# Shaping a nanobody against a dehydrogenase-like domain

A histidine on one of the target's helices sits between two loops of our starting nanobody, with a tyrosine and a leucine resting against it. The target is a 3-hydroxyisobutyrate dehydrogenase-like NAD-binding domain-containing protein from Halomonadaceae. None of these binders has been made or tested; all structures and binding effects are computed.

Target: MTRMTALLDAICTQHLHVGDAGCGHAAALASDYLHAAHLITTAEAVAMAYRAGVTPQACIDAINLGAGRSAVSEVNFPRWVLPGRYDSGISTGQLRRDLRLARSFVTTLNLPEGLMKAVFERCQPPELCPADEDDLHHLCDRWLSRVPAQLRPPRLTETRAPGS

Starting nanobody: QVQLVESGGSLVQPGGSLRLSCAASGRTSSLYAVGWFRQAPGKEREFVAAIRWSGSYTNYADSAKGRFTLSRDNTKNTVYLQMNSLKPDDTAVYYCAAQEKKGALWNEDMYDYWGQGTQVTVSS

The predicted pose of the binder on its target:
Amino acid sequence: MTRMTALLDAICTQHLHVGDAGCGHAAALASDYLHAAHLITTAEAVAMAYRAGVTPQACIDAINLGAGRSAVSEVNFPRWVLPGRYDSGISTGQLRRDLRLARSFVTTLNLPEGLMKAVFERCQPPELCPADEDDLHHLCDRWLSRVPAQLRPPRLTETRAPGS
Amino acid sequence: QVQLVESGGSLVQPGGSLRLSCAASGRTSSLYAVGWFRQAPGKEREFVAAIRWSGSYTNYADSAKGRFTLSRDNTKNTVYLQMNSLKPDDTAVYYCAAQEKKGALWNEDMYDYWGQGTQVTVSS
Repeated sequence: MTRMTALLDAICTQHLHVGDAGCGHAAALASDYLHAAHLITTAEAVAMAYRAGVTPQACIDAINLGAGRSAVSEVNFPRWVLPGRYDSGISTGQLRRDLRLARSFVTTLNLPEGLMKAVFERCQPPELCPADEDDLHHLCDRWLSRVPAQLRPPRLTETRAPGS
Repeated sequence: QVQLVESGGSLVQPGGSLRLSCAASGRTSSLYAVGWFRQAPGKEREFVAAIRWSGSYTNYADSAKGRFTLSRDNTKNTVYLQMNSLKPDDTAVYYCAAQEKKGALWNEDMYDYWGQGTQVTVSS
């Protein structure tokens, strides 16, 4: 864990009575879960909007103006997912490990997994899923490859003309 | 460093089947993925399918899913695109491409090596 985890533990006034995790560790696992969830759900939303005639760039711009905004929609999509340049340095295996830890923690706390189970399963390897060493943004490929080429955005280094 | 040669393009009737081959030669150990793209007359080139060079992960465009199957023969450094239930809309030049960049499988800009193309014509 990181310096942020230690800081969060220091300001927490309650200790978890199950397992050895501190409050800062719990907050980090919650953040990891949200990171994975936002990646998957944003990819699904972009694909949904694209089938309805909204370009992925326009969809991301609209998401970033409202309640659906996240670090994924503001950073990951513009920087890596839309251009298809998967050089983030974060592997699919790292994401899977973090989700596995988050699931174990929820079980330790006697909470239902809820949506976390579905997020975890979408990140696990069936035969057509990225390998652990692949960049985590490959998880979006199954949604973005469903977009016909003539409707995909131009390269993100180019200014796109309005009215497409 | 890597050369790609497509083969197997021909004229087929609607509903027919065809298998395209892409033979890779040169420094193939450095490849990350091999993909198929196609370009119909008057249209932009579009993604069809791609496979991790390891064989562990395959990605299909909607136009191909359920009808096309991509596979690799490790012993021959060859990737095959089996195309079934062909439609006139599948008429295009089919290009094999390969990437080392570890980029999105669907994004043609990530592909460094391109074959010359093979013509597939599905007569109406």

Numbering runs sequentially along each chain, without an antibody scheme. Each design is compared with the parent sequence, the best so far, and its changes carry forward only if it improves on that parent.

## Design 1: N107R

Problem: The binder's Asn107, in CDR3, hydrogen-bonds to the backbone of target Pro83. Would it bind better or worse after N107R?

Solution: Better, by prediction, and this becomes the parent sequence. Arg107 hydrogen-bonds to the backbone of target Leu82 and lies against Gly84. Its long, donor-rich side chain probably suits this loop's carbonyls.

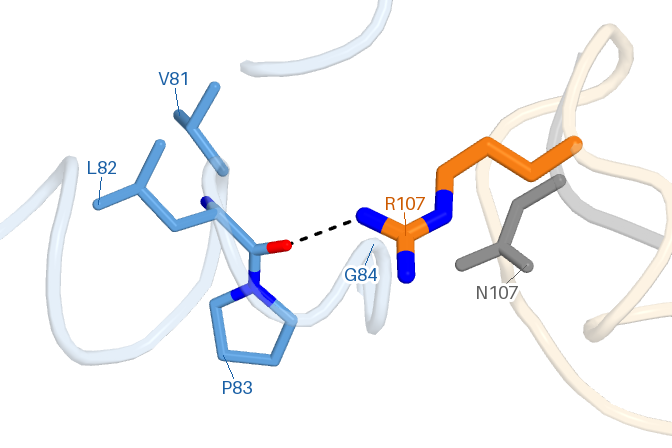
N107R beside target Leu82, Pro83 and Gly84, with the old side chain gray, the new one orange and target residues blue. These views use one predicted model apiece and draw its polar contacts as dashes; the text goes by what most predictions agree on, which may be fewer bonds.

## Design 2: R52E/Y57I/L105N

Problem: In CDR2, Arg52 forms a salt bridge with target Asp134, while Tyr57 touches Cys129, Pro130 and His138 (our histidine) and hydrogen-bonds to Asp141. CDR3's Leu105 also rests on His138. Does R52E/Y57I/L105N leave affinity intact?

Solution: No, predicted affinity drops sharply, and no reliable complex emerges. An acid facing Asp134 and lost packing around His138 are plausible causes, but their effects cannot be separated.

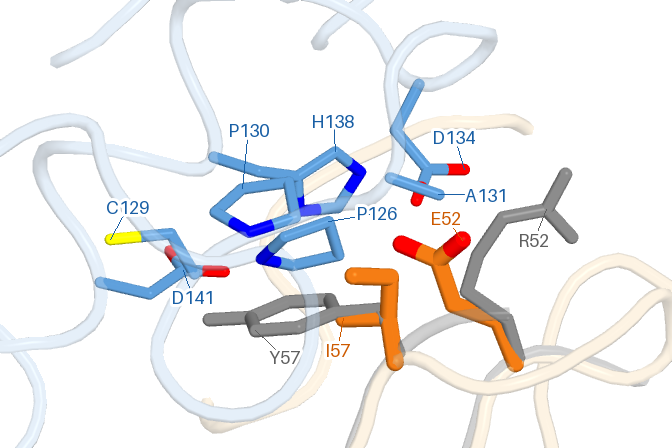
R52E and Y57I laid onto the parent's pose, near target Pro130, Asp134, His138 and Asp141.

## Design 3: S56Y

Problem: Ser56, in CDR2, hydrogen-bonds to target Asp134. Would one expect S56Y to bind less well than the parent?

Solution: No, comparable binding is expected, so Ser56 stays. Tyr56 leans on target Ala131, the binder shifts, and its Glu44 pairs with target Arg152. These gains may simply offset the lost hydrogen bond.

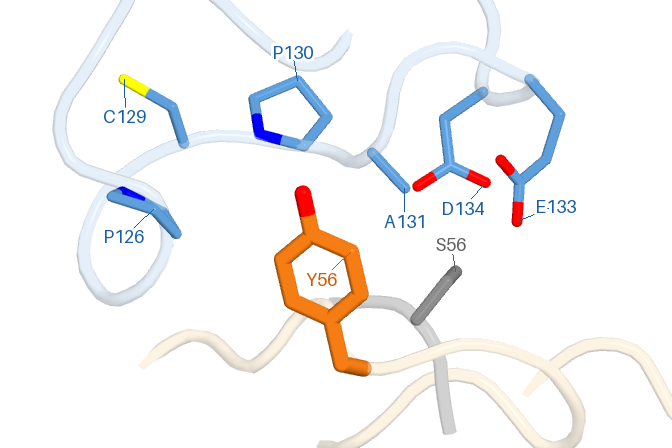
S56Y near target Ala131, Glu133 and Asp134.

## Design 4: S56R/T58I/G103N

Problem: Ser56 bonds to target Asp134, nearby Thr58 has no lasting contact, and CDR3's Gly103 grazes target Gly84, Arg85, Tyr86 and His138. How does S56R/T58I/G103N compare with the parent?

Solution: It is predicted to outperform the parent, and all three changes carry forward. Arg56 just brushes target Pro126, Ile58 makes no consistent contact, and Asn103 grazes the same residues as before. Binder Asp109 gains contact with target Arg155, but these contacts do little to explain the improvement.

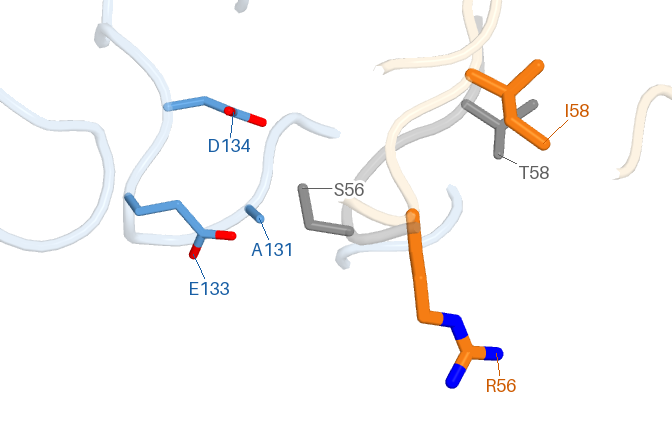
S56R and T58I with target Ala131, Glu133 and Asp134.

## Design 5: Y111R

Problem: Tyr111, in CDR3, has no stable contact with the target. What does Y111R do to binding?

Solution: It severely impairs predicted binding, leaving no trustworthy pose. Interface contacts do not explain this; the tyrosine may support the shape of CDR3.

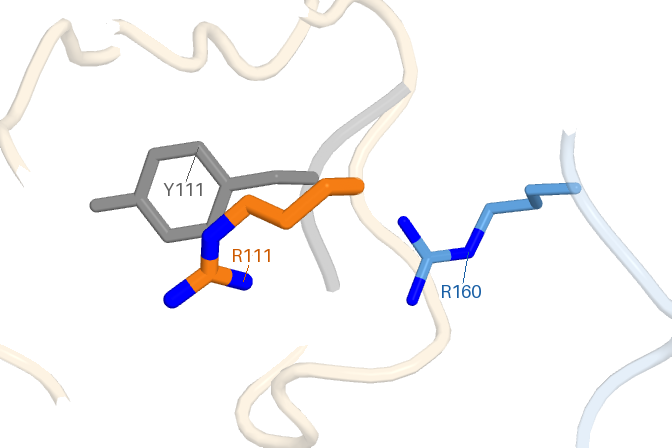
Y111R laid onto the parent's pose, with target Arg160.

## Design 6: R52L/R107K/E108D

Problem: Binder Arg52 and Glu108 form salt bridges with target Asp134 and Arg155, respectively, and Arg107 bonds to the backbone of target Leu82. True or false: R52L/R107K/E108D weakens binding.

Solution: True, it is predicted to be weaker. Leu52 and Asp108 lose steady contact, and Lys107 only rests on target Pro83. The binder shifts: Arg56 takes over Asp134, and Lys102 and Asn103 gain hydrogen bonds, but Tyr57 lets go of target Pro130 and His138. The new contacts apparently fail to cover the combined losses.

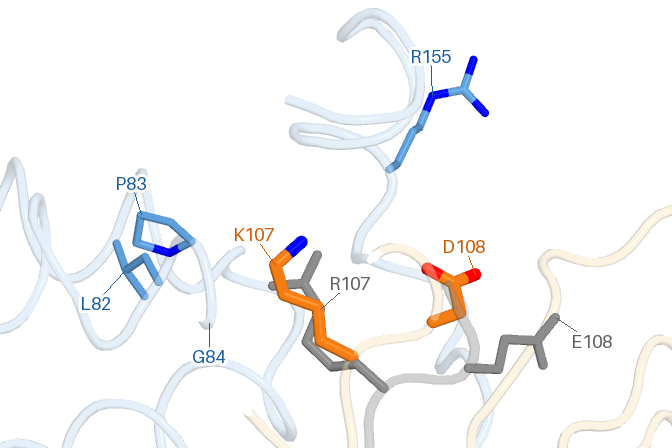
R107K and E108D near target Leu82, Pro83 and Arg155.

## Design 7: Y57F

Problem: Binder Tyr57 lies against target Cys129, Pro130 and His138, hydrogen-bonding to the His138 backbone and to Asp141. Would binding be better or worse after Y57F?

Solution: Worse, the prediction suggests. Phe57 keeps the packing and also touches target Leu128, but loses the hydrogen bonds, although binder Leu105 gains a backbone bond to Asp141. Only a hydroxyl has been removed, so that group seems to matter.

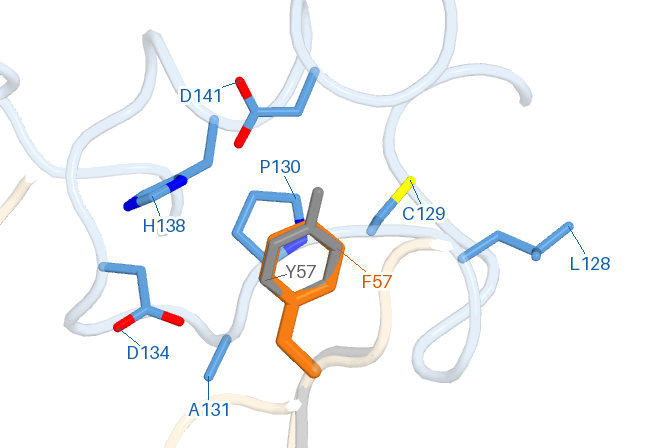
Y57F among target Leu128, Cys129, Pro130, His138 and Asp141.

## Design 8: A104I

Problem: CDR3's Ala104 nestles against target Gly84 and Tyr86, with a backbone-to-backbone hydrogen bond to Gly84. Does affinity survive A104I?

Solution: No, computed affinity falls steeply, with no dependable pose. Where backbones approach this closely, there is probably no room for a branched side chain.

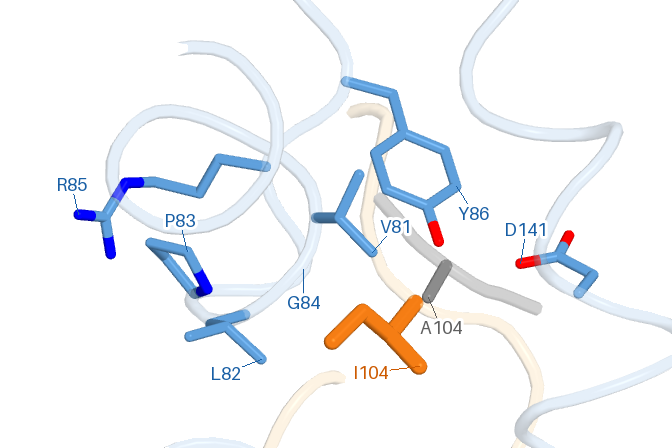
A104I laid onto the parent's pose, near target Gly84, Arg85 and Tyr86.

## Design 9: M110L

Problem: Met110, in CDR3, rests on target Gly84. Should we anticipate weaker binding from M110L?

Solution: No, better binding is anticipated, and Leu110 joins the parent sequence. It also rests on Gly84, while binder Asp109 loses touch with target Arg155. The contacts offer no clear reason, though leucine may cover the same spot with less flexibility to give up.

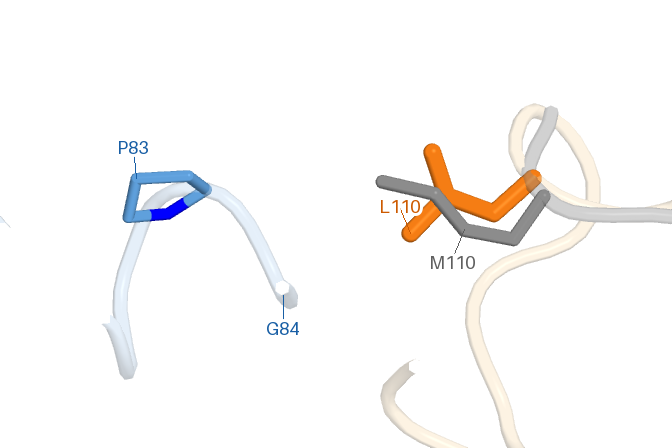
M110L beside target Pro83 and Gly84.

## Design 10: Y57T/W106Y/E108N

Problem: Binder Tyr57 spans target Leu128 through Pro130 and bonds to His138 and Asp141. In CDR3, Trp106 covers target Asp141, Leu144 and Ser145, and Glu108 skims Arg152. How does Y57T/W106Y/E108N measure up to the parent?

Solution: It falls far short in predicted affinity. Thr57 keeps target Pro130 and bonds to Asp134 and the Ala131 backbone, but no longer reaches His138 or Asp141. Tyr106 keeps the tryptophan's partners, Asn108 has no steady partner, and binder Asn59 leaves Asp141. Losing Tyr57 is a likely contributor, though it is not isolated here.

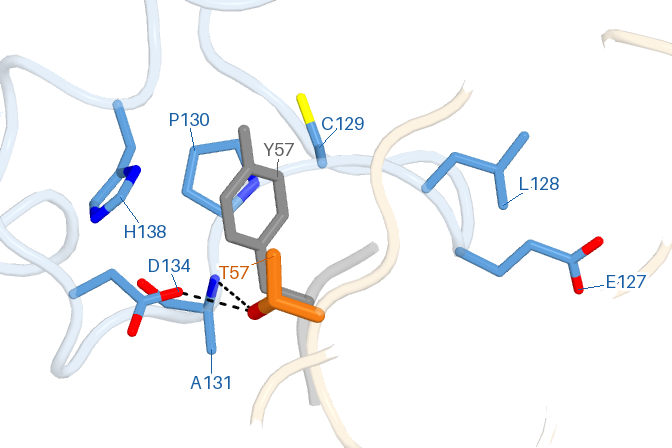
Y57T near target Pro130, Ala131, Asp134 and His138.

## Design 11: Y57F/N59S/R107E

Problem: Binder Tyr57 bonds to target His138 and Asp141, CDR2's Asn59 touches Asp141, and Arg107 now bonds to the backbone of target Leu82 and Pro83. What is the effect of Y57F/N59S/R107E?

Solution: Predicted binding is badly impaired, and no convincing complex forms. Y57F was already unfavorable alone, and glutamate cannot donate hydrogen bonds to carbonyls as arginine does. Each change's share is unknown.

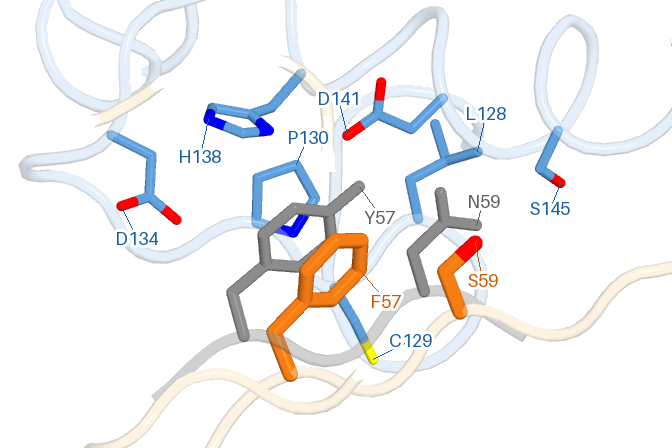
Y57F and N59S near target His138, Asp141 and Ser145.

## Design 12: L110R

Problem: Binder Leu110 sits against target Gly84. True or false: L110R makes a weaker binder.

Solution: True, much weaker by prediction. Arg110 bonds to the backbone of target Pro83 but brings its charge close to target Arg85. Binder Arg107 loses its own bond to Pro83, and Arg56 loses a salt bridge that the parent makes with target Glu133. Repulsion and competition for the backbone are likely causes.

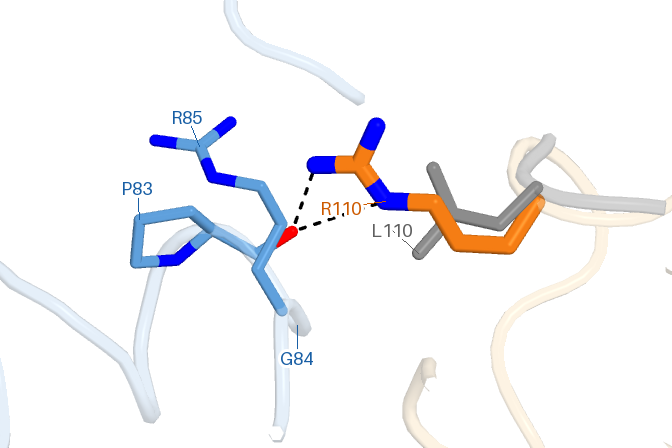
L110R beside target Pro83, Gly84 and Arg85.

## Design 13: R107P

Problem: Binder Arg107 hydrogen-bonds to the main chain of target Leu82 and Pro83. Would R107P bind better or worse?

Solution: Far worse, according to the prediction, with no credible pose. Proline has no hydrogen-bond donor and may also distort CDR3 next to Trp106.

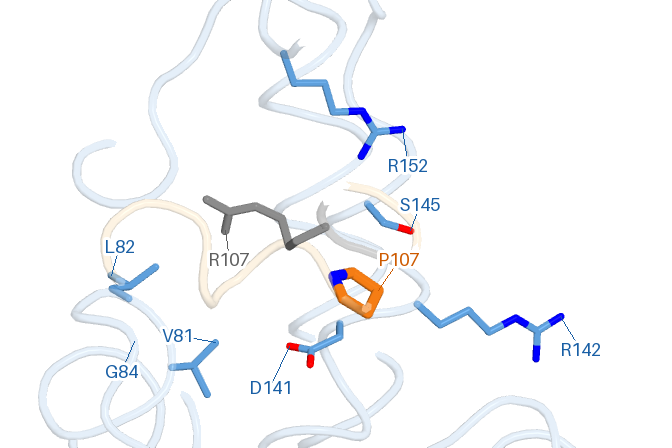
R107P with target Val81, Leu82 and Gly84.

## Design 14: Y57G

Problem: Binder Tyr57 links the target's Leu128–Pro130 loop to His138 and Asp141 on the helix. Does Y57G preserve affinity?

Solution: No, predicted affinity drops heavily. Gly57 merely skims target Pro126, Glu127 and Cys129. Binder Tyr32 and Arg52 pick up target Asp134 and Pro130, respectively, while Lys102 loses its backbone bond to target Tyr86. Removing both ring and hydroxyl appears to cost more than removing the hydroxyl alone.

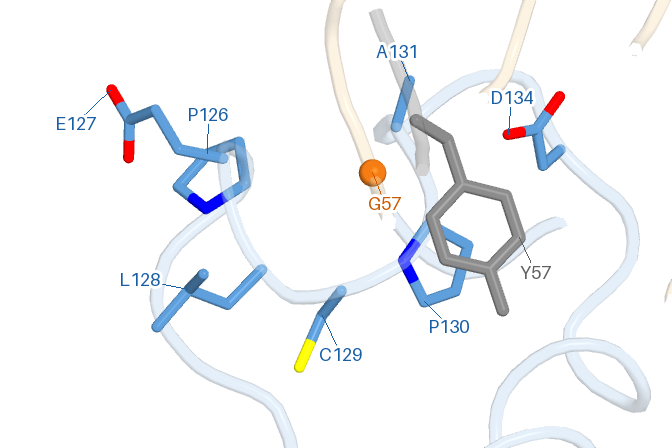
Y57G near target Pro126, Glu127, Cys129 and Pro130.

## Design 15: N103G

Problem: Binder Asn103 only lightly touches target Gly84, Arg85, Tyr86 and His138. Would one expect N103G, which restores the starting residue, to bind less well?

Solution: Yes, weaker binding is expected. Gly103 makes the same light contacts, but binder Phe47, Asn59 and Ala104 lose their packing on target Ser145, Asp141 and Gly84, respectively. Asparagine may steady CDR3, which suggests it contributed to the gain in design 4.

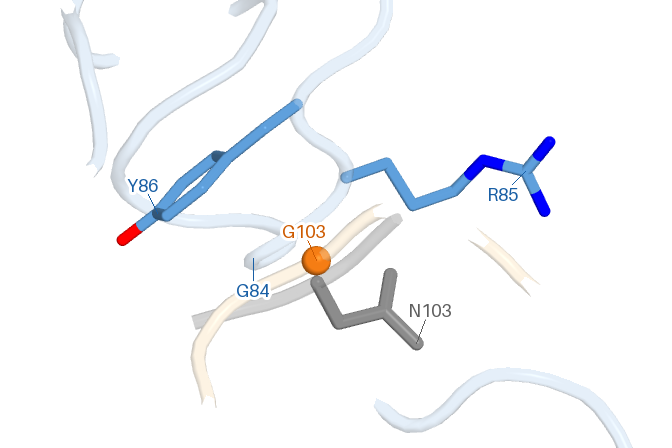
N103G beside target Gly84, Arg85 and Tyr86.

## Design 16: K102E

Problem: CDR3's Lys102 shares a backbone-to-backbone hydrogen bond with target Tyr86. How does K102E compare with the parent?

Solution: Its predicted affinity falls short. Glu102 keeps that bond and adds packing and hydrogen bonds with target Asp135 and His138, while binder Tyr32 bonds to Asp134. However, the new carboxylate sits close to Asp134, and repulsion probably outweighs the additions.

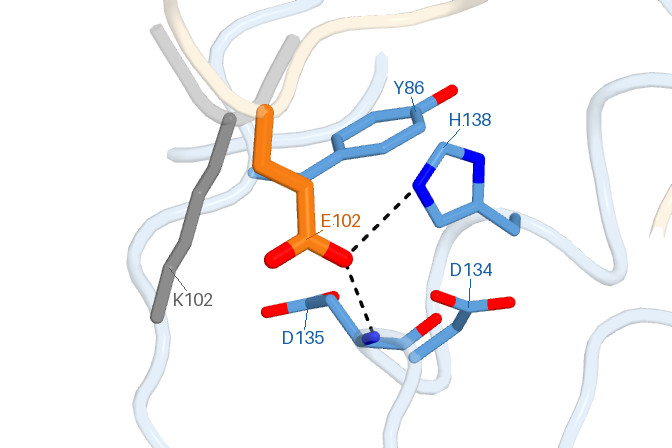
K102E among target Tyr86, Asp134, Asp135 and His138.

## What this target wants

The best sequence is design 9, carrying S56R/T58I/G103N/N107R/M110L. It is predicted to bind far better than the starting nanobody, with a confidently modelled interface.

Final nanobody: QVQLVESGGSLVQPGGSLRLSCAASGRTSSLYAVGWFRQAPGKEREFVAAIRWSGRYINYADSAKGRFTLSRDNTKNTVYLQMNSLKPDDTAVYYCAAQEKKNALWREDLYDYWGQGTQVTVSS

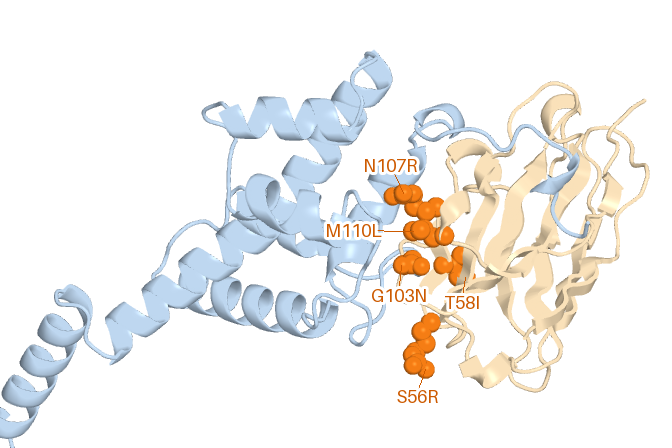
The final complex, with the target pale blue, the binder pale orange and side chains that differ from the start as orange spheres.

The predictions favor tyrosine at binder position 57, its ring against the target's Leu128–Pro130 loop and its hydroxyl available to the helix bearing His138 and Asp141. Binder Tyr32, Leu105 and Trp106 also cover that helix, Arg52 and Arg56 pair with target Asp134 and Glu133, and framework Asp62 pairs with target Arg51 and Arg146. These supporting roles rest mostly on modelled contacts and combined changes.

Along the target's Leu82–Tyr86 loop, the predictions favor a small alanine at binder position 104, a hydrogen-bonding arginine at 107 and a neutral leucine at 110. Asn103 and Tyr111 seem worth keeping despite little direct contact. They disfavor bulk at 104, proline at 107, an acid at 102 near target Asp134, and positive charge at 110 beside target Arg85.